Side-chain replacements in a nanobody against an HK97 gp10 family phage protein

Target, the HK97 gp10 family phage protein from Gemella: MSNIISIGISDFGLQEYLETYPLKVHIIADKAAYKAAKEGRALLLVTSPVKSGRYARGWSVRNNTTVASGIEYVVHNKNSPYSVHLLEDGHEMFIRGVYTGKRVAGIPHFEKAKEKAGDLFEQYFDDGLRSLD

Starting nanobody, numbered sequentially along the chain: QVQLVESGGGLVQAGGSLRLSCAASGFTFPIIAAWWYRQAPGKEREWVAAITMGIGTTWYADSVKGRFTISRDNAKNTVYLQMNSLKPEDTAVYYCNVKVDPSPEDIEEYWGQGTQVTVSA

The predicted pose of the binder on its target:
């Protein structure tokens, strides 16, 4: 859960709203969510720690839309999913299972991208609604 | 058929400016992010600047903040590096690096061949 960015109607409190609006509002929300997820991935690509080549290359967008969830796009790291929080927040250093007494400092990138992607979704959705004919 | 061509390098005196370009051609999918790297003789390649092609968010290495500006022109499929207040330690071959997404789950990476920047004291 903390290893992914989820962009969709349930994560932004839009489920009840969209149940009462016409199909073209649902289409606008879908396009906005996808576009925001792609931008979140681009942001993660440029802000990820460069020392982890496999980590930086792992950012992917998945369409997770179901009848139950509604519109949902997920940005996740397919190569190193468990490394996200370690790199973001830092971690204690262990060698052969023994704590060395040292901590590796974190490099903030994931939470910044998550916040920006959420803001972009809201902006893209608003833009789409304003362009209705 | 896919090409990244860097240009704009050359010899310049300390304190001078250069503008590098990285022109992309032959791509069937949009570039989603771009980087400039540099490599001085006998040193490891180092990251310089990055940009997201969509919204244009930028990041810089500490050694170039305030002096270098990365930008893009999506209509021309081109990335730029404006280098001001150049120093001899900026001397390096500068490389353009881009990523494209041919599908939502796949990322492809491409490198240019580099352009030489030489800053004399």
């Amino acid at each position: 859960m903390s290893n992914i960015i989820s962009i969709g109607i349930s994560d932004f409190g839009l489920q009840e709203y969209l149940e009462t609006y016409p199909l073209k509002v649902h289409i606008i929300a879908d396009k906005a969510a996808y576009k925001a997820a792609k931008e979140g991935r681009a942001l993660l690509l440029v802000t990820s720690p460069v020392k982890s080549g496999r980590y930086a290359r792992g950012w992917s967008v998945r369409n997770n839309t179901t009848v139950a969830s509604g519109i949902e796009y997920v940005v996740h790291n397919k190569n190193s999913p468990y490394s996200v929080h370690l790199l973001e927040d830092g971690h204690e250093m262990f060698i052969r299972g023994v704590y060395t007494g040292k901590r590796v400092a974190g490099i903030p990138h994931f939470e910044k991208a998550k916040e920006k992607a959420g803001d972009l979704f809201e902006q893209y959705f608003d833009d789409g609604l304003r362009s209705l004919d | 058929q896919v090409q990244l061509v860097e240009s704009g390098g050359g010899l310049v005196q300390a304190g001078g400016s250069l503008r590098l370009s990285c022109a992309a051609s032959g791509f069937t999918f949009p570039i989603i992010a771009a980087w400039w790297y540099r490599q001085a003789p006998g040193k490891e390649r180092e990251w310089v600047a990055a940009i997201t092609m969509g919204i244009g968010t930028t990041w810089y290495a500490d050694s170039v903040k305030g002096r270098f500006t990365i930008s893009r022109d999506n209509a021309k499929n081109t990335v730029y590096l404006q280098m001001n207040s150049l120093k001899p330690e900026d001397t390096a071959v500068y490389y353009c690096n881009v990523k494209v997404d041919p599908s939502p789950e796949d990322i492809e990476e491409y490198w240019g061949q580099g352009t030489q920047v030489t800053v004399s004291a």

All structures and binding effects described here were computed rather than measured.

Round 1. The replacement P102V altered a CDR3 proline that had no steady contact with the target. Predicted binding held, and the starting design remained the reference, the best design so far. Valine found no partner either, which probably explains the tolerance, although the binder's K99 lost contact with target L45.

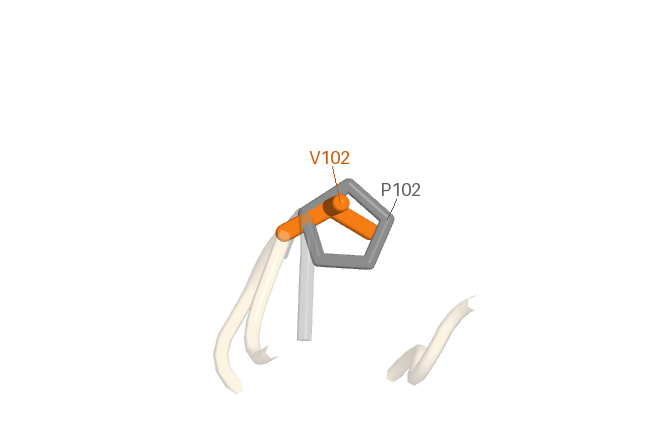
P102V, with the old side chain gray and the new one orange; target residues, blue in the close-ups, are too distant to be drawn here. Each close-up shows one of several predicted models, with close polar atoms joined by dashes; the description keeps to bonds found in a majority of the models.

Round 2. I55L changed a CDR2 isoleucine that rested against target L120. The variant was predicted to bind far less tightly than the reference and was dropped. It could not be placed reliably on the target. Leucine is as large as isoleucine but branches farther from the backbone, so shape may matter here.

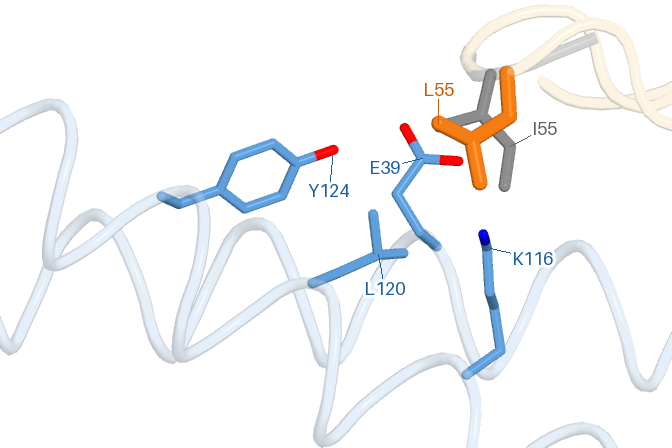
I55L with target E39, K116, L120 and Y124.

Round 3. G54K, W59Y and P104I were made together. In CDR2, G54 grazed target E39, and W59 covered target L43, V46 and T47. In CDR3, the backbone of P104 hydrogen-bonded to target R41 and to the backbone of target V61. The combination made the modelled interaction weaker and was discarded. No dependable binding arrangement emerged, and the loss could not be assigned to any single replacement.

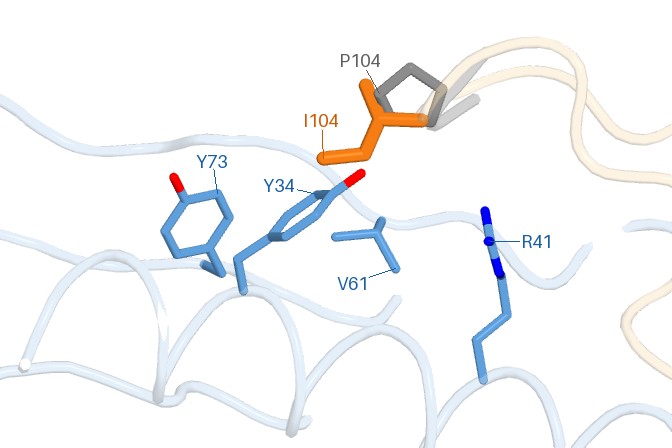
P104I with target Y34, R41, V61 and Y73.

Round 4. Consider D101G, at a CDR3 aspartate that lay against target R41 and formed a salt bridge with it. Predicted affinity was sharply lowered, so the reference stayed. The variant's position on the target became uncertain. Glycine removes the negative charge and loosens the backbone, and either could have unsettled the loop.

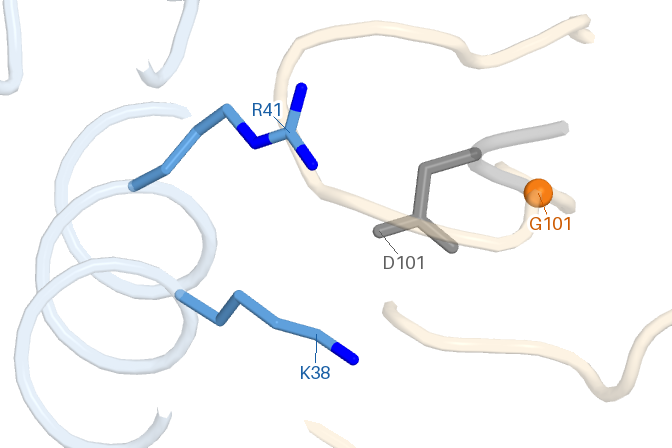
D101G, laid onto the earlier design's pose, with target K38 and R41.

Round 5. W35M replaced a CDR1 tryptophan that touched target L45 and V46. Afterward, computed affinity was higher, and the variant became the reference. Methionine contacted V46 and K51. In the binder's CDR3, K99 gained a hydrogen bond to the K51 backbone, I107 reached target R57, and E109 met target S52. A slimmer, flexible side chain may have let the neighboring loop settle closer.

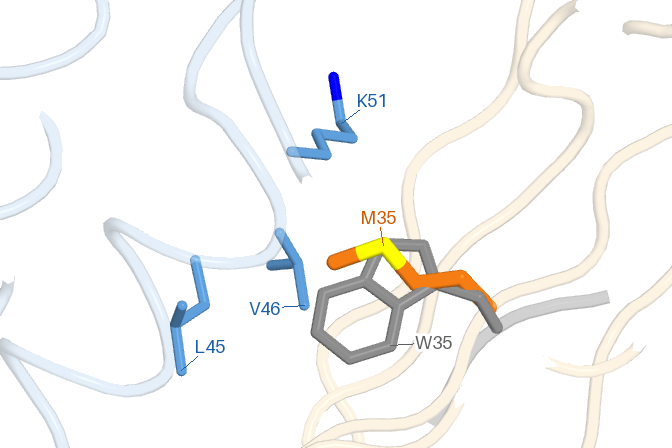
W35M with target L45, V46 and K51.

Round 6. I32F, W59F and K99W came as a set. In the reference, I32 of CDR1 touched target L45, the binder's W59 touched target T47, and K99 lay against L45 while hydrogen-bonding to the K51 backbone. Predicted binding placed the variant above the reference, and all three were carried forward. F32 contacted target A42 and L45, F59 covered L43, V46 and T47, and W99 spanned L45, A56 and R57. The binder's T52 and the backbone of I55 also gained hydrogen bonds to target E39. Broader coverage of nonpolar helix surface plausibly helped, but the individual contributions were not separated.

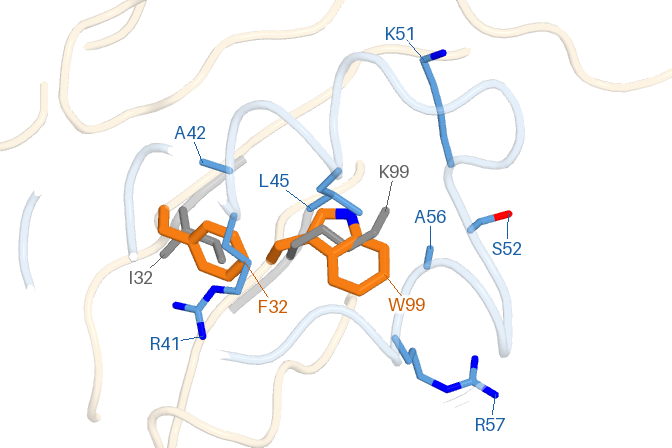
K99W and I32F with target R41, A42, L45, K51, S52, A56 and R57.

Round 7. S103T added a methyl group to a CDR3 serine that only brushed target R41. Modelled binding held, and serine was retained. Threonine made equally marginal contact, so the extra carbon apparently had little to act on.

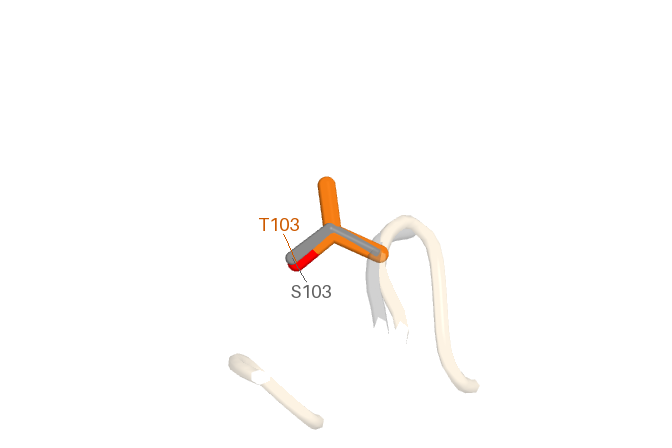
S103T, with no target residue close enough to be drawn.

Round 8. I107W enlarged a CDR3 residue that nestled against target R41 and R57. The complex was predicted to be far less tight than the reference, and isoleucine stayed. No reliable placement was found. Arginine side chains offer nonpolar surface along their stems, but the space here may suit only something more compact than tryptophan.

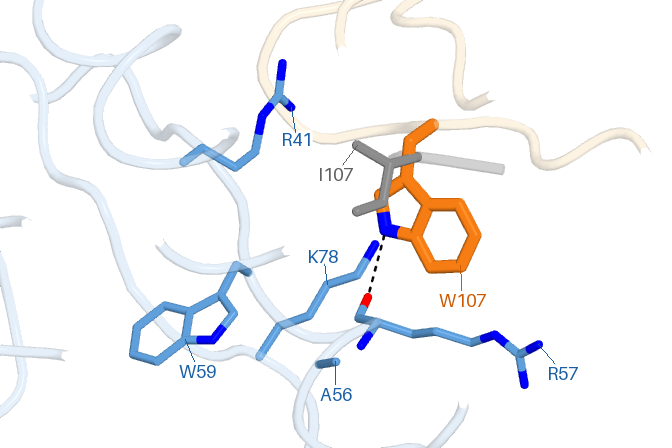
I107W with target R41, A56, R57, W59 and K78.

Round 9. D101E lengthened the binder's aspartate, which by now formed salt bridges with target K38 and R41. This made the computed interaction neither stronger nor weaker, and it was not adopted. Glutamate kept those salt bridges, although the CDR2 hydrogen bonds to target E39 disappeared. Set beside round 4, this suggested that charge mattered more than exact length.

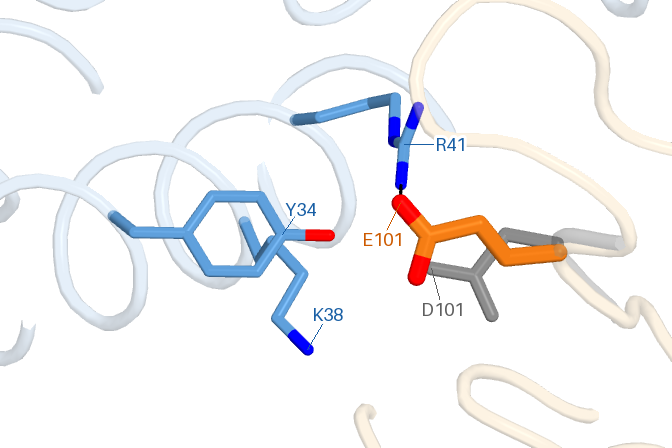
D101E with target Y34, K38 and R41.

Round 10. P104N concerned the CDR3 proline that leaned on target Y34 and V61 and made backbone hydrogen bonds to R41 and V61. Expected affinity fell steeply, and proline was kept. The variant had no well-defined position on the target. Proline's ring restricts the backbone and may have held it ready for those bonds. Isoleucine in round 3 would also have lacked that restraint, though it was never tested alone.

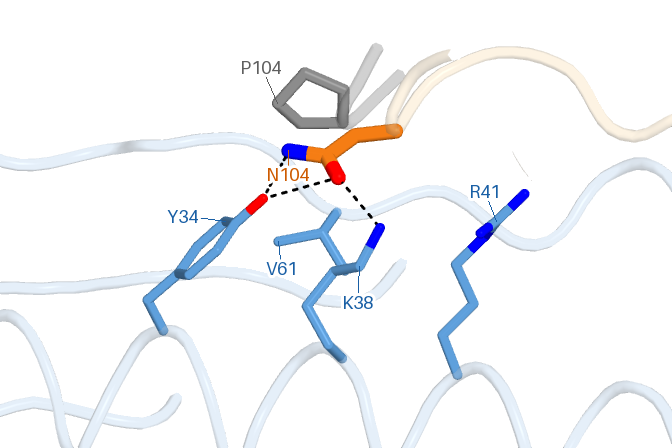
P104N with target Y34, K38, R41 and V61.

Round 11. E109L replaced a CDR3 glutamate that formed a salt bridge with target R57 and a hydrogen bond to the backbone of target G53. After this change, predicted affinity was much lower, and the reference stood. The complex could not be modelled with confidence. Leucine's side chain can make neither interaction, which likely removed an anchor for the loop.

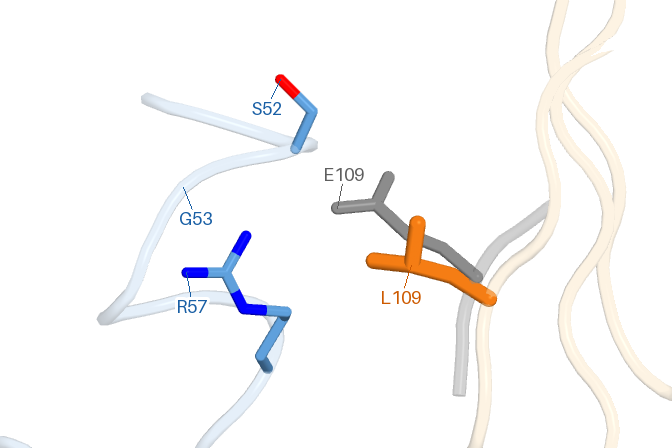
E109L with target S52, G53 and R57.

Round 12. G54L put a side chain on the CDR2 glycine that skimmed target E39. In predicted binding, the variant came out level with the reference and was not kept. Leucine touched target K35, while the backbone of the binder's I55 lost its hydrogen bond to E39. The gain and loss may have offset each other, or both may have mattered little.

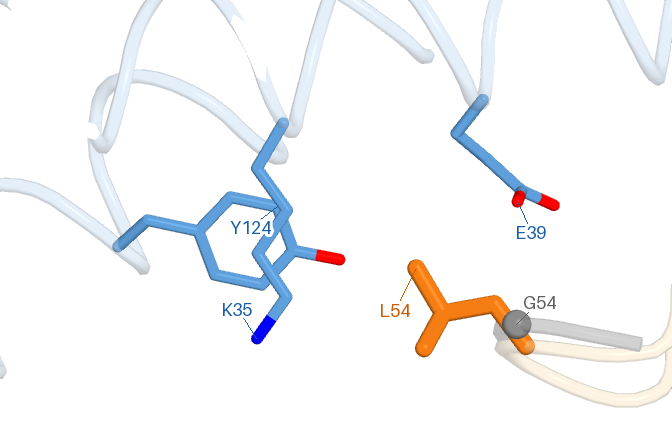
G54L with target K35, E39 and Y124.

Round 13. F59H exchanged the CDR2 ring covering target L43, V46 and T47 for a smaller, more polar one. Computed binding held, and phenylalanine remained. Histidine touched only T47, and the binder's I55 picked up L43. Hydrogen bonds from CDR2 to target E39 and from the binder's E109 to target G53 were lost. The contacts did not readily explain why these losses cost so little.

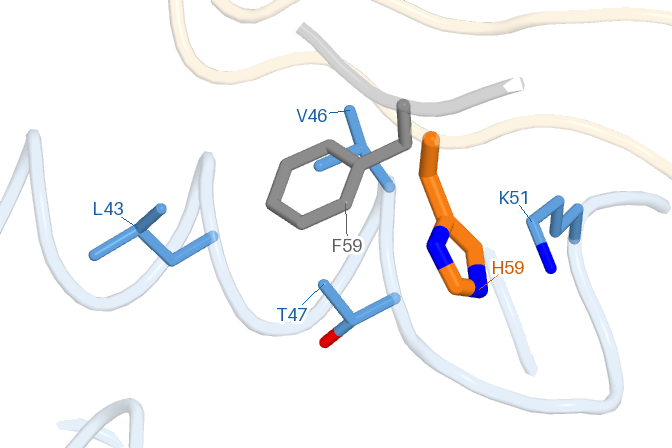
F59H with target L43, V46, T47 and K51.

Round 14. D101L put a nonpolar residue in place of the aspartate paired with target K38 and R41. The variant was predicted to bind far less tightly and was set aside. Its placement was again uncertain. Glycine and leucine both fared badly while glutamate was tolerated, so the missing negative charge was the likeliest common cause.

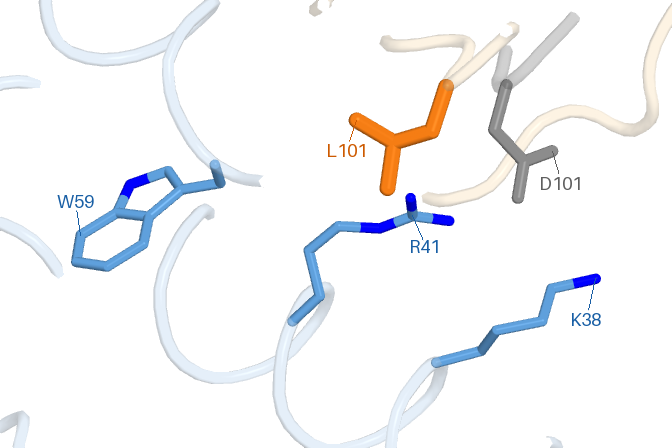
D101L, laid onto the earlier design's pose, with target K38, R41 and W59.

Round 15. W99Y shrank the CDR3 aromatic residue spanning target L45, A56 and R57. It made the modelled interaction much weaker, so tryptophan stayed. Tyrosine kept L45 and R57 but missed A56, and the binder's E109 lost its hydrogen bond to target G53 while leaning more on R57. Tryptophan's broader ring may fill this site better. The size of the drop remained partly unexplained, since earlier designs had managed with lysine here.

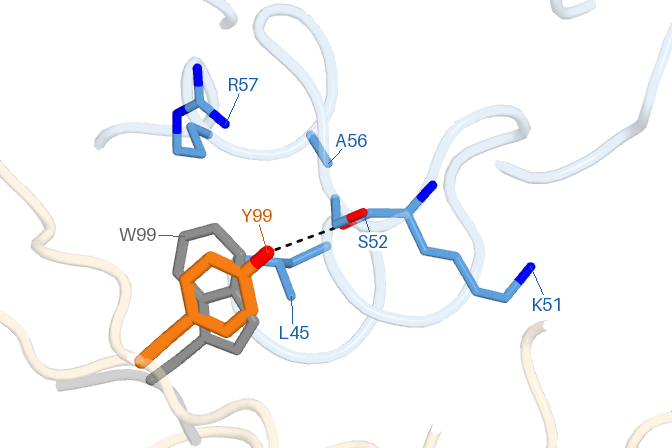
W99Y with target L45, K51, S52, A56 and R57.

Round 16. Consider T57E, at a CDR2 threonine that touched target L43. Predicted affinity was raised, and the variant became the reference. Glutamate preserved the L43 contact and added a salt bridge with target K116, although the CDR2 hydrogen bonds to E39 were lost. The longer, charged side chain probably helped by reaching a lysine beside the nonpolar patch.

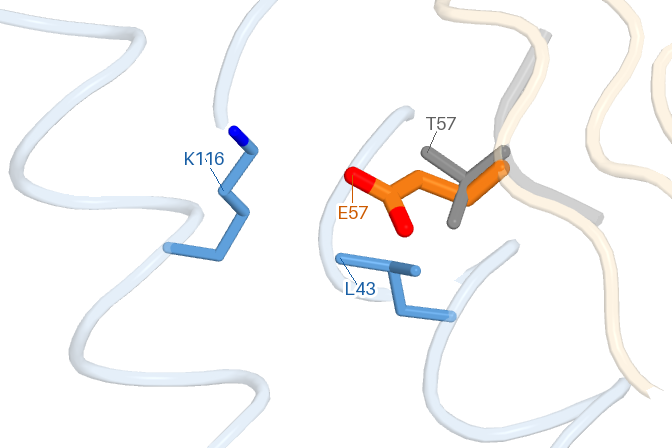
T57E with target L43 and K116.

The best design overall came from round 16 and carried I32F, W35M, T57E, W59F and K99W. It had a confidently modelled interface and was predicted to bind far better than the starting nanobody.

Final sequence: QVQLVESGGGLVQAGGSLRLSCAASGFTFPIFAAMWYRQAPGKEREWVAAITMGIGETFYADSVKGRFTISRDNAKNTVYLQMNSLKPEDTAVYYCNVWVDPSPEDIEEYWGQGTQVTVSA

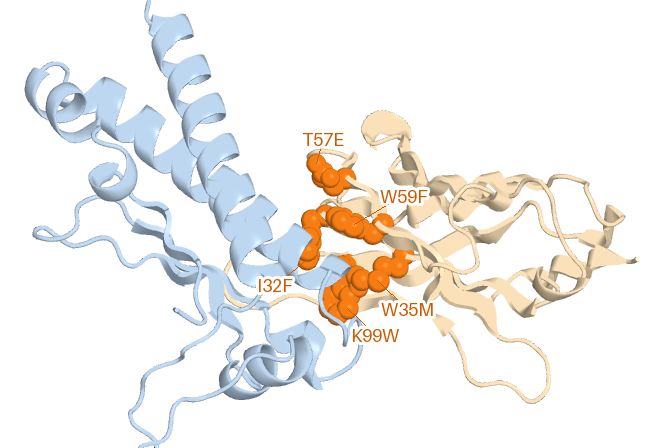
The whole final complex, with the target pale blue, the binder pale orange and the side chains that differ from the start as orange spheres.

For this target, the predictions favor nonpolar coverage of the helix bearing A42, L43, L45 and V46. Binder F32, M35, A50, T52, F59 and W99 supplied it. Methionine was preferred over tryptophan at binder position 35, and tryptophan over tyrosine at 99, while 59 also accepted histidine.

Around that patch, the predictions favor acidic binder residues facing the target's basic ones: aspartate or glutamate at 101 for R41, glutamate at 109 for R57, and glutamate at 57 for K116. They also favor keeping binder P104, whose backbone bonded to target R41 and V61, along with I55 against target L120 and I107 against target R41 and R57.

The changes to avoid, by these predictions, are removing the charge at binder position 101 or 109, replacing P104, enlarging I107 to tryptophan, and even swapping I55 for leucine. Binder positions 54, 102 and 103 each tolerated the single replacement tested alone there, but offered no predicted gain.